# Reshaping a minibinder against TdiR

The target is the transcriptional regulatory protein TdiR from Hyphomicrobiales, possibly a single domain of it: MGDLRRTIAVVDDDASIRRSVGRLVNAYGFANIEYASAEAFLVRDPAVAIDCLVLDIDLGGISGIELQHRLKEAGVNLPVIFITALEDNRLRTEAEREGCIAYLRKPFAGSVLIAAIKKALGL

The starting design is a 91-residue minibinder: GSKISEEKLEELKEKVREILEEFPIKDEKIRKAALEDMEDIVEKLIELGEKDRKKVEKEFLMIEFLYKDPFSDEEFQEIIRKLVKAFLEFQ

A model of the two together, with the target as the first chain:
Amino acid sequence: MGDLRRTIAVVDDDASIRRSVGRLVNAYGFANIEYASAEAFLVRDPAVAIDCLVLDIDLGGISGIELQHRLKEAGVNLPVIFITALEDNRLRTEAEREGCIAYLRKPFAGSVLIAAIKKALGL
Amino acid sequence: GSKISEEKLEELKEKVREILEEFPIKDEKIRKAALEDMEDIVEKLIELGEKDRKKVEKEFLMIEFLYKDPFSDEEFQEIIRKLVKAFLEFQ
Repeated sequence: MGDLRRTIAVVDDDASIRRSVGRLVNAYGFANIEYASAEAFLVRDPAVAIDCLVLDIDLGGISGIELQHRLKEAGVNLPVIFITALEDNRLRTEAEREGCIAYLRKPFAGSVLIAAIKKALGL
Repeated sequence: GSKISEEKLEELKEKVREILEEFPIKDEKIRKAALEDMEDIVEKLIELGEKDRKKVEKEFLMIEFLYKDPFSDEEFQEIIRKLVKAFLEFQ
């Protein structure tokens, strides 16, 4: 138990948003790990502990909603916060059916994301 | 990028740093993160060759979640105005 910080995985194919979110969560005292795709997240080193997933829906390959579904089927129970530029209530409904902690439309205030992360972590 | 392009880019980044210094953020980690985000926006806009004021403004506004929280709405609007002005005048 060397690092007691909670680790936030950020999955987004937009490098600018991914980097900014990573910087934000790090500034608030969380460790962060960036993934450019759902596929990259799926092949990650399973020894890397992740406590919460900030997940873009519209990824270039496997969607964020599909990633969450696969994780749940594999028995990986991670709290998920979705982020999206899309204005589609059907996507919101589907994401909420899968049991996300929050669903945030880009651009979102940093305070809103941090509050969602704290909620996900029981803080 | 050419060596000359890199020198001009660094001049613009220095102007961005000067603007952020006018509106200080007390938390040094958040201040550094905000500066790095603003510099990344500048690089993106140069790569895109963007010259339209509204589109330049939109790009700076897309990174609200680090920049806006420490500032009042009036301060944030002024920061954005100065960044947009600095970028467009750099051209």

The site combines a target helix, running through S16, S20, R23, L24 and Y28, with the target stretch from K106 to S111. On binder helix 2, E36, D37 and D40 form salt bridges with target R23, while I30 rests against target Y28. On binder helix 3, F65 meets target V21 and F108, and L66 meets target L24. Binder D69, in the following loop, hydrogen-bonds to the backbone of target S111.

All structures and outcomes here are computed, not measured. Mutations are always in the binder, and each design is built from and compared with the best design so far.

## Helix 3 and its surroundings

What happens with A33R/F65W, which enlarges a side chain on each contacting helix?

Result: The modelled interface deteriorates sharply, and no reliable binding mode emerges. Arginine may be repelled by target R23, which A33 touches, or tryptophan may crowd target V21 and F108. The two effects cannot be separated.

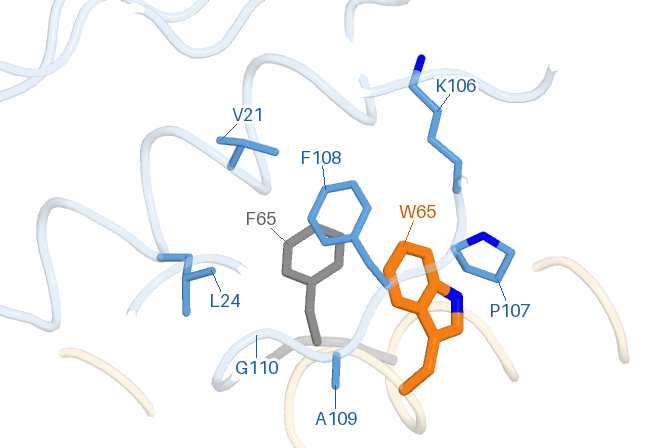
F65W overlaid on the earlier pose near target V21 and F108, with the old side chain gray, the new one orange and target residues blue. Here and below, any dashes link polar atoms that lie close in one sampled model; the discussion ignores those that don't recur across predictions.

How does L66K/D69N fare, in helix 3 and the loop after it?

Result: There is a large predicted loss, with no dependable placement of the binder. Lysine puts a charge where leucine meets the hydrophobic target L24, and asparagine may accept the hydrogen bond from the target S111 backbone less well than aspartate.

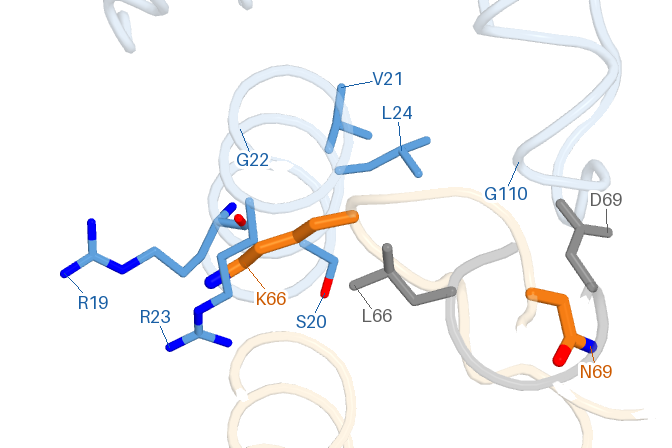
L66K/D69N overlaid on the earlier pose, with target S20, V21, L24 and G110.

What does F65K do on its own?

Result: Predicted affinity is much higher, and F65K is carried forward. Lysine keeps the contact with target F108 and adds target P107, giving up target V21 and a backbone hydrogen bond to target G110. Binder L66 now makes that bond and leaves target L24. Binder M62 gains target K106 and P107, and binder I63 gains target S16. The benefit may therefore come from a resettling of helix 3 more than from the new charge.

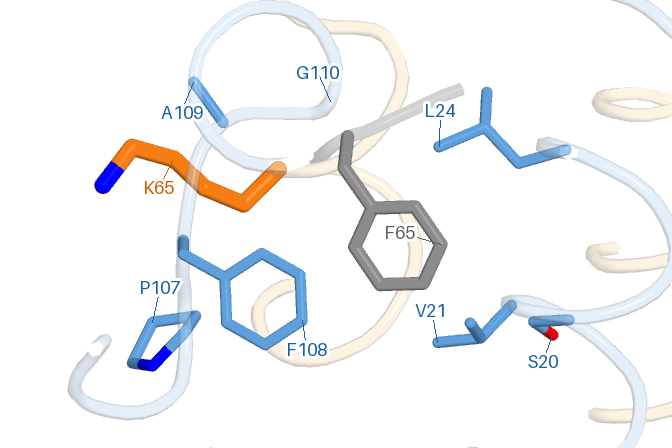
F65K beside target V21, P107, F108 and G110.

What follows from placing arginine at two positions, K65R/D69R?

Result: Computed binding goes down steeply. R65 bonds to the target G110 backbone but loses target F108, while R69 still hydrogen-bonds to target S111, though no longer to its backbone. Binder M62 and I63 also shed contacts, suggesting that the helix sits less well.

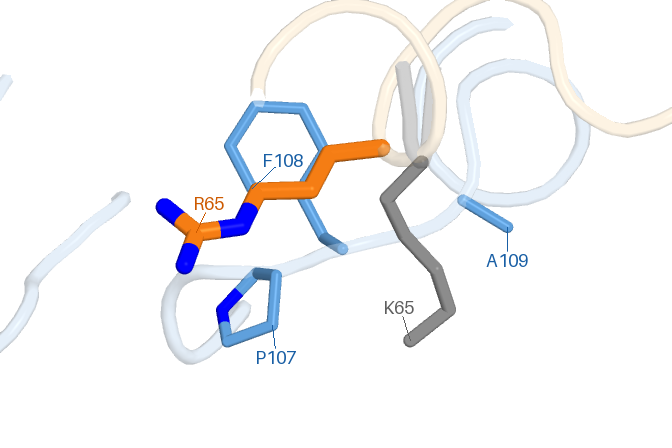
K65R with target P107, F108 and A109.

How does the interface respond to the aromatic ring of L66F?

Result: The mutation is expected to reduce affinity greatly. Phenylalanine keeps leucine's contacts and also presses against target V21, L24 and G110. However, binder M62 loses target K106, and binder I63 loses target S16 and I17. The larger ring may gain local contact at its neighbours' expense.

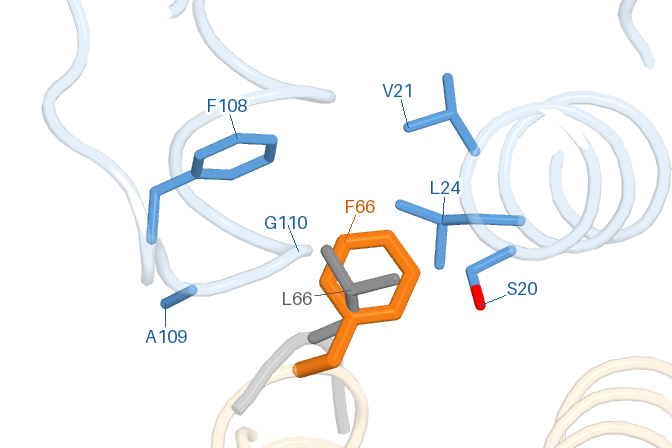
L66F among target S20, V21, L24 and F108.

## Helix 2 along the target helix

What comes of I30L/I41V, two conservative changes in helix 2?

Result: Predicted affinity is far lower. L30 touches target A27 as well as Y28, and V41 loses isoleucine's marginal contact with target S16. On helix 3, M62 leaves target K106 and P107, and I63 leaves target S16. Even modest changes of shape seem able to shift the binder.

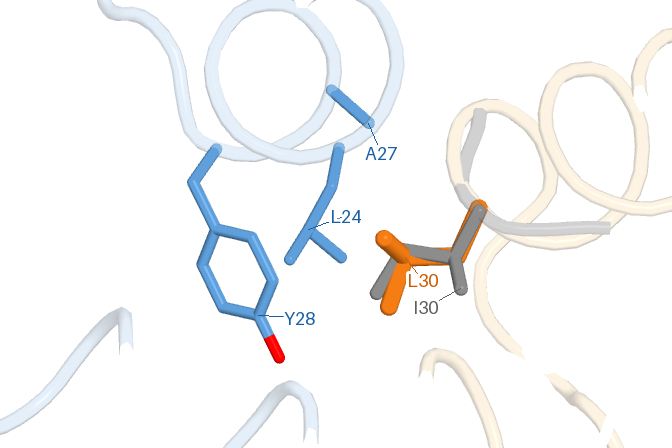
I30L next to target L24, A27 and Y28.

What is the effect of D37S, which swaps an acid for a small hydroxyl side chain?

Result: The modelled interface deteriorates markedly. Serine preserves the hydrogen bond to target S20 but cannot form the salt bridge with target R23, so the charge probably matters. Binder I63 also loses its contacts, although binder Y67 gains a hydrogen bond to the target S20 backbone.

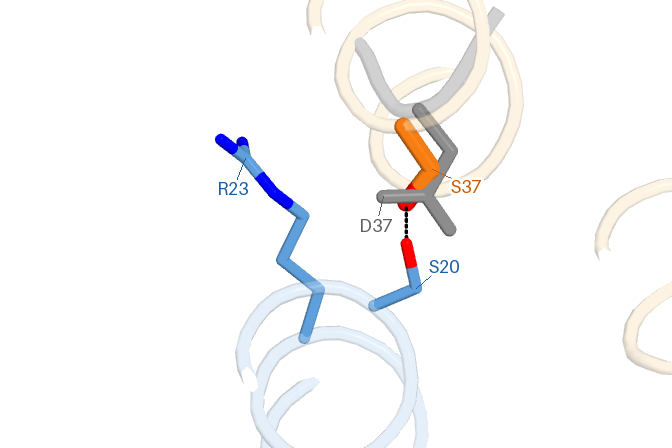
D37S with target S20 and R23.

What if I30E/E36S adds one acid to helix 2 and removes another?

Result: The predicted loss is large, and the binder finds no convincing position. Glutamate replaces a hydrophobic partner of target Y28, and serine cannot keep the salt bridge from E36 to target R23. Either could be responsible; preserving net charge is not enough.

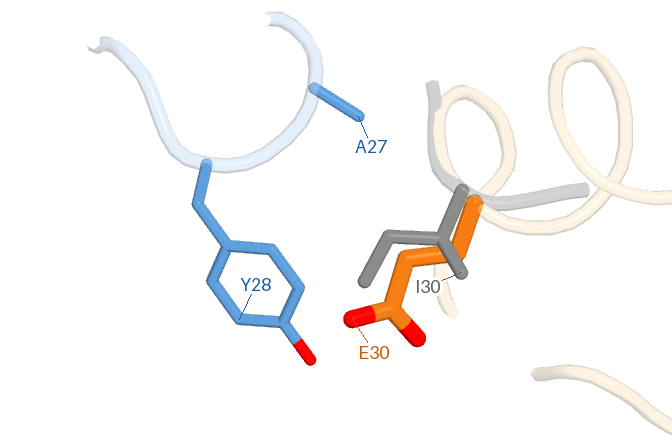
I30E overlaid on the earlier pose beside target A27 and Y28.

How does the design fare when D40Y/D69Q replaces two aspartates?

Result: Computed binding goes far down, leaving no trustworthy model of the complex. Tyrosine cannot reproduce the salt bridge from D40 to target R23, and the longer, neutral glutamine may fit target S111 poorly.

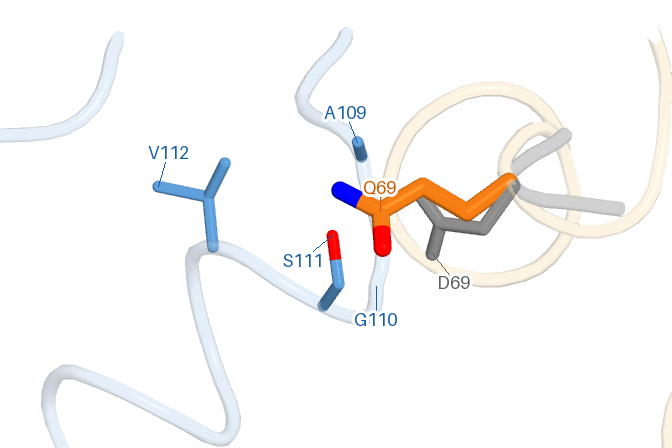
D69Q overlaid on the earlier pose near target G110 and S111.

What about L45M, further along helix 2?

Result: Predicted affinity is much lower. Neither leucine nor methionine touches the target consistently, yet binder I63 loses target S16, I17 and S20. The contacts at position 45 do not explain this; altered packing within the binder is one possibility.

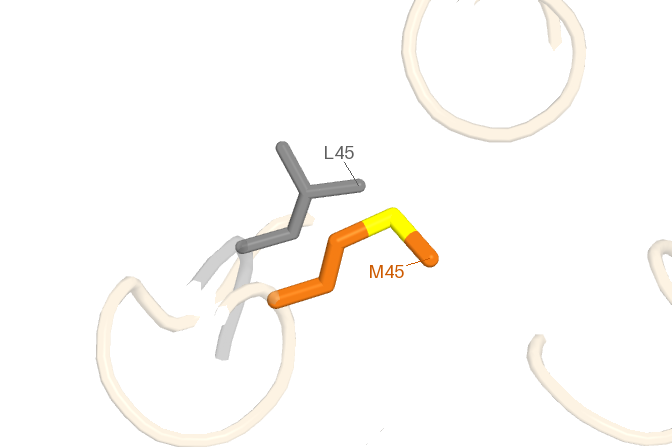
L45M, with no target residue near enough to be drawn.

What does the charge reversal D37R bring?

Result: It brings a large predicted loss, with no credible bound arrangement. A long, positive side chain replaces the aspartate that engages target S20 and R23, so repulsion from R23 and crowding are both plausible.

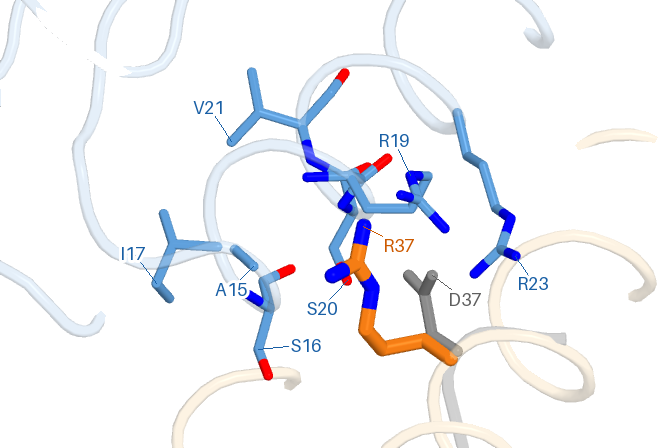
D37R overlaid on the earlier pose among target S16, R19, S20 and R23.

What happens when D40N turns an acid into its amide?

Result: This is expected to reduce affinity strongly, and the binder's placement becomes uncertain. Asparagine has nearly the shape of aspartate but no charge, which points to the salt bridge with target R23 as the main contribution of D40.

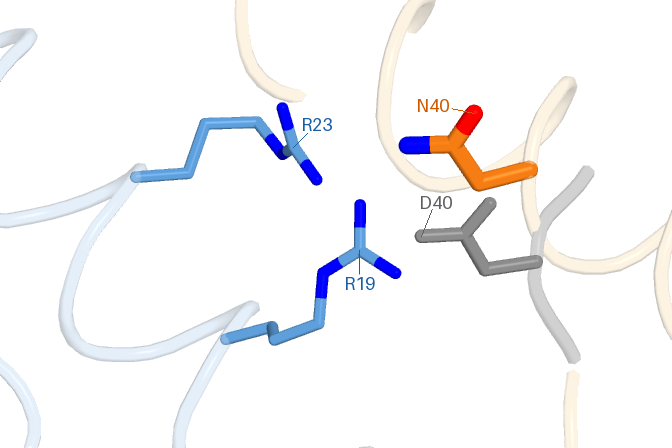
D40N with target R19 and R23.

## Both helices and the loop beyond

How does K29R/K65L fare, replacing a lysine on each helix?

Result: The modelled interface deteriorates substantially. R29 adds a hydrogen bond to the target A27 backbone. L65 trades target F108 for K106 and bonds to the target G110 backbone. Binder L66 returns to target L24, while M62 and I63 lose the contacts gained with F65K, suggesting a slide back toward the starting arrangement.

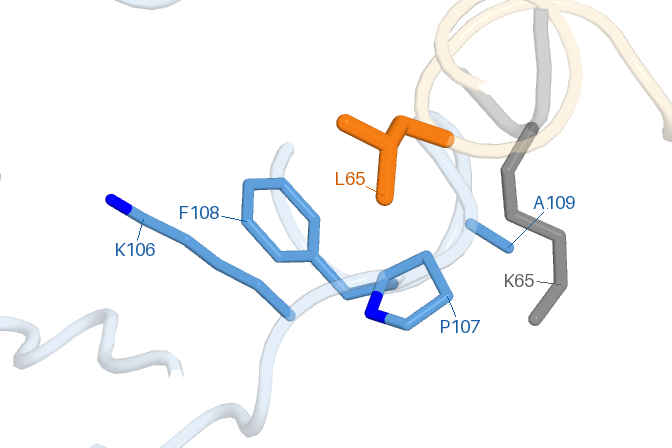
K65L beside target K106, P107 and F108.

What is the effect of L66Y in helix 3?

Result: Computed binding goes down heavily. Tyrosine touches target L24 but gives up target S20, F108 and the backbone bond to G110, which passes to binder K65. Binder M62 and I63 again lose contacts. Together with L66F, this suggests that an aromatic ring is too bulky here.

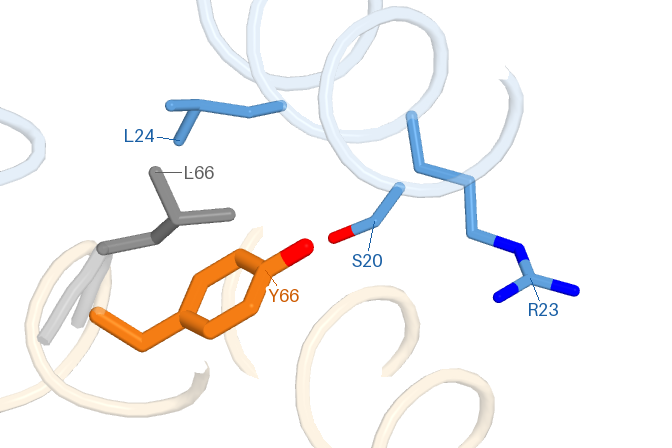
L66Y near target S20, R23 and L24, with the old binder overlaid on the new pose.

What if K44I puts a branched hydrophobic side chain on helix 2?

Result: Predicted affinity is far lower. Both side chains only graze target S16, so the local contacts explain little. Elsewhere, binder K65 gains target A109, but binder A33, M62 and I63 lose target R23, K106 and S16, respectively.

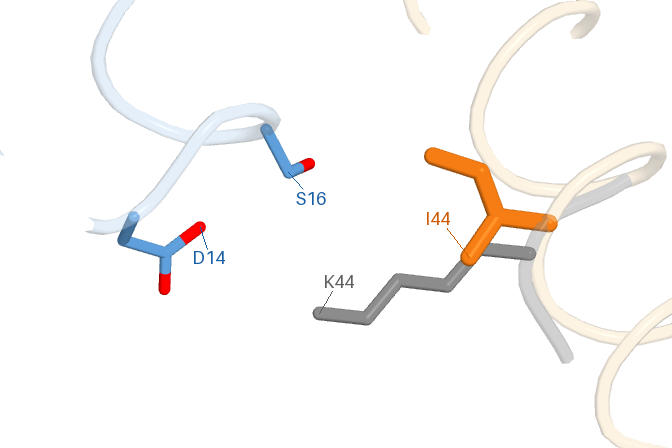
K44I with target D14 and S16.

What comes of D37E/K44T, lengthening one side chain and shortening another?

Result: A large predicted loss follows, without a well-defined complex. Glutamate keeps the charge but may be too long to engage target S20 and R23 together. K44T could also be responsible, since replacing that lysine alone is costly in K44I.

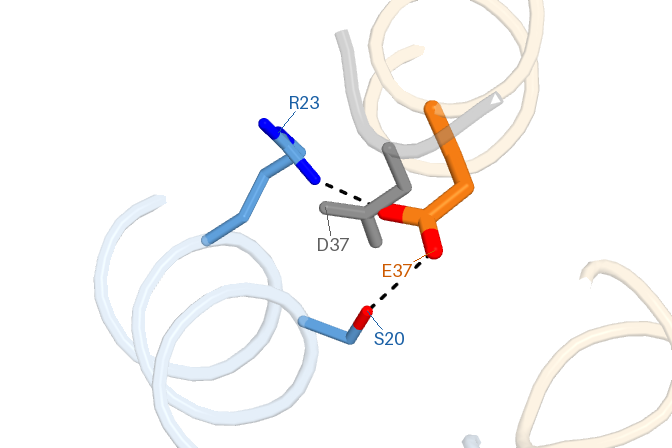
D37E with target S20 and R23.

How does helix 3 respond to I63H/K65Y?

Result: The modelled interface improves, and this becomes the best design so far. Where isoleucine only rests against the target helix, H63 hydrogen-bonds to target S16 and the backbone of target I17. Y65 keeps target P107 and F108 and adds A109. Binder I30, K44 and L66 gain target A27, S16 and V21, respectively, while binder K29 leaves A27. Histidine plausibly suits the polar groups it faces, and tyrosine offers the target loop a broad surface, but neither mutation can be credited alone.

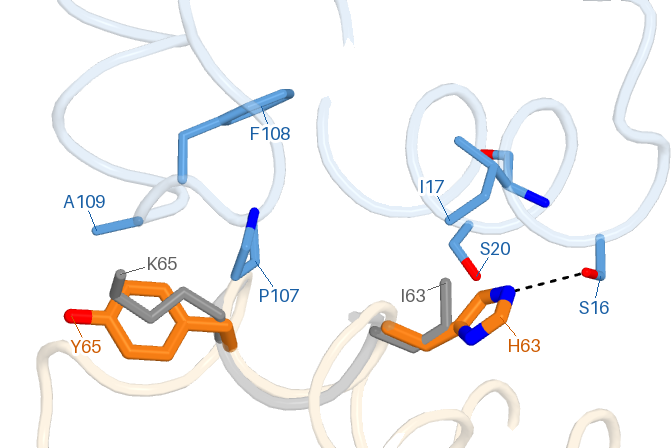
I63H/K65Y with target S16, I17, P107, F108 and A109.

With H63 and Y65 in place, what does D69S do in the loop?

Result: It is expected to reduce affinity considerably. Aspartate hydrogen-bonds to both the side chain and backbone of target S111, whereas the shorter serine merely brushes target S111 and Y28. Binder H63 also loses its bond to target I17, so D69 may help hold the helix in position.

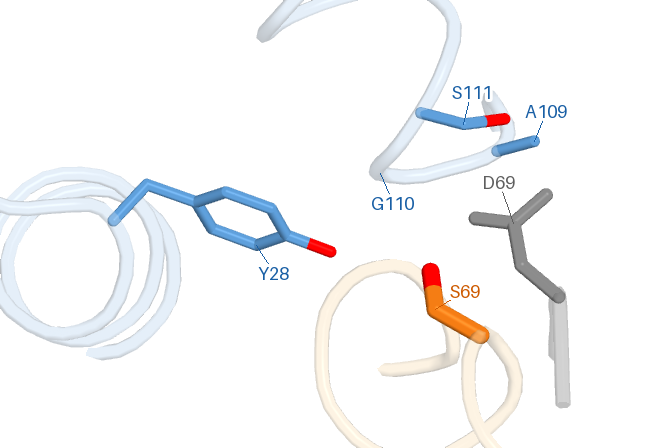
D69S near target Y28, G110 and S111.

What happens when Y67L exchanges a ring for an aliphatic side chain?

Result: Computed binding goes down sharply. Tyrosine lies against target L24, but leucine makes no lasting contact, probably for lack of reach. Binder Y65 leaves target A109 and meets target I17 and S20, suggesting a wider rearrangement.

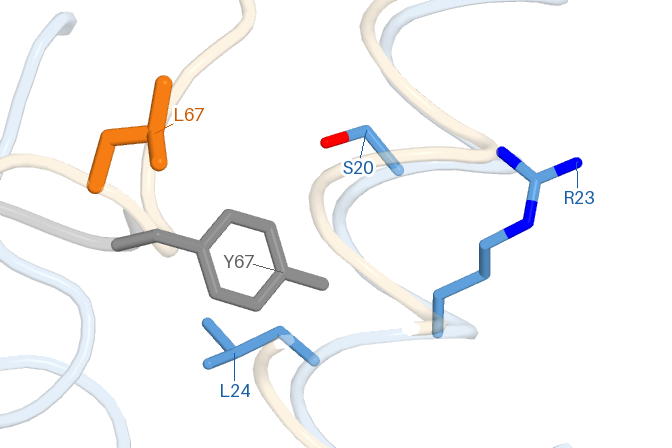
Y67L beside target S20, R23 and L24.

## The whole interface

The best design overall differs from the start by I63H/F65Y and has much higher predicted affinity, with a confidently modelled interface: GSKISEEKLEELKEKVREILEEFPIKDEKIRKAALEDMEDIVEKLIELGEKDRKKVEKEFLMHEYLYKDPFSDEEFQEIIRKLVKAFLEFQ

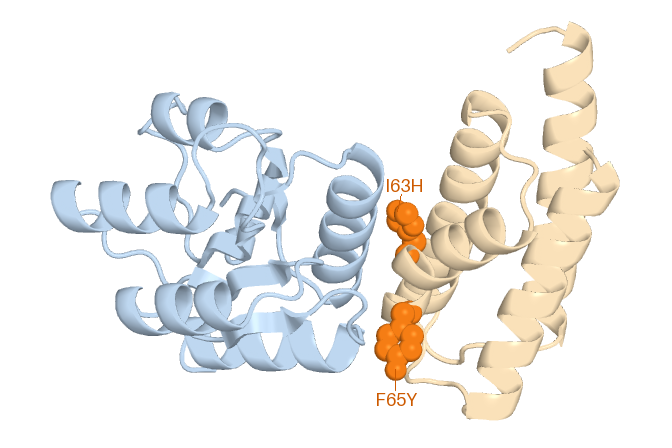
The final complex, with the target pale blue, the binder pale orange and the I63H/F65Y side chains as orange spheres.

On helix 2, the predictions favor acidic side chains around target R23, supplied by binder E36, D37 and D40. Single mutations support the two aspartates, whereas E36 is changed only in combination. The best design also keeps a small A33 beside target R23, a hydrophobic I30 against target A27 and Y28, and K44 hydrogen-bonded to target S16.

On helix 3, they favor M62 against target K106 and P107, and a hydrogen-bonding H63 at target S16 and I17 together with Y65 along target P107 to A109. Lysine at 65 also does far better than the original phenylalanine. Position 66 favors leucine, which fits among target S20, V21, L24 and F108 and bonds to the G110 backbone. Binder Y67 provides the reach to target L24, and binder D69 the hydrogen bonds to target S111.

The predictions argue against neutralizing or reversing the charges facing target R23, putting a ring at binder position 66, or shortening binder residues 67 and 69. Even the peripheral K44I and L45M are disfavored. Extra contact at one residue is a poor guide, since many predicted losses coincide with binder residues 62 and 63 losing their partners, or with residue 65 taking up the backbone bond to target G110.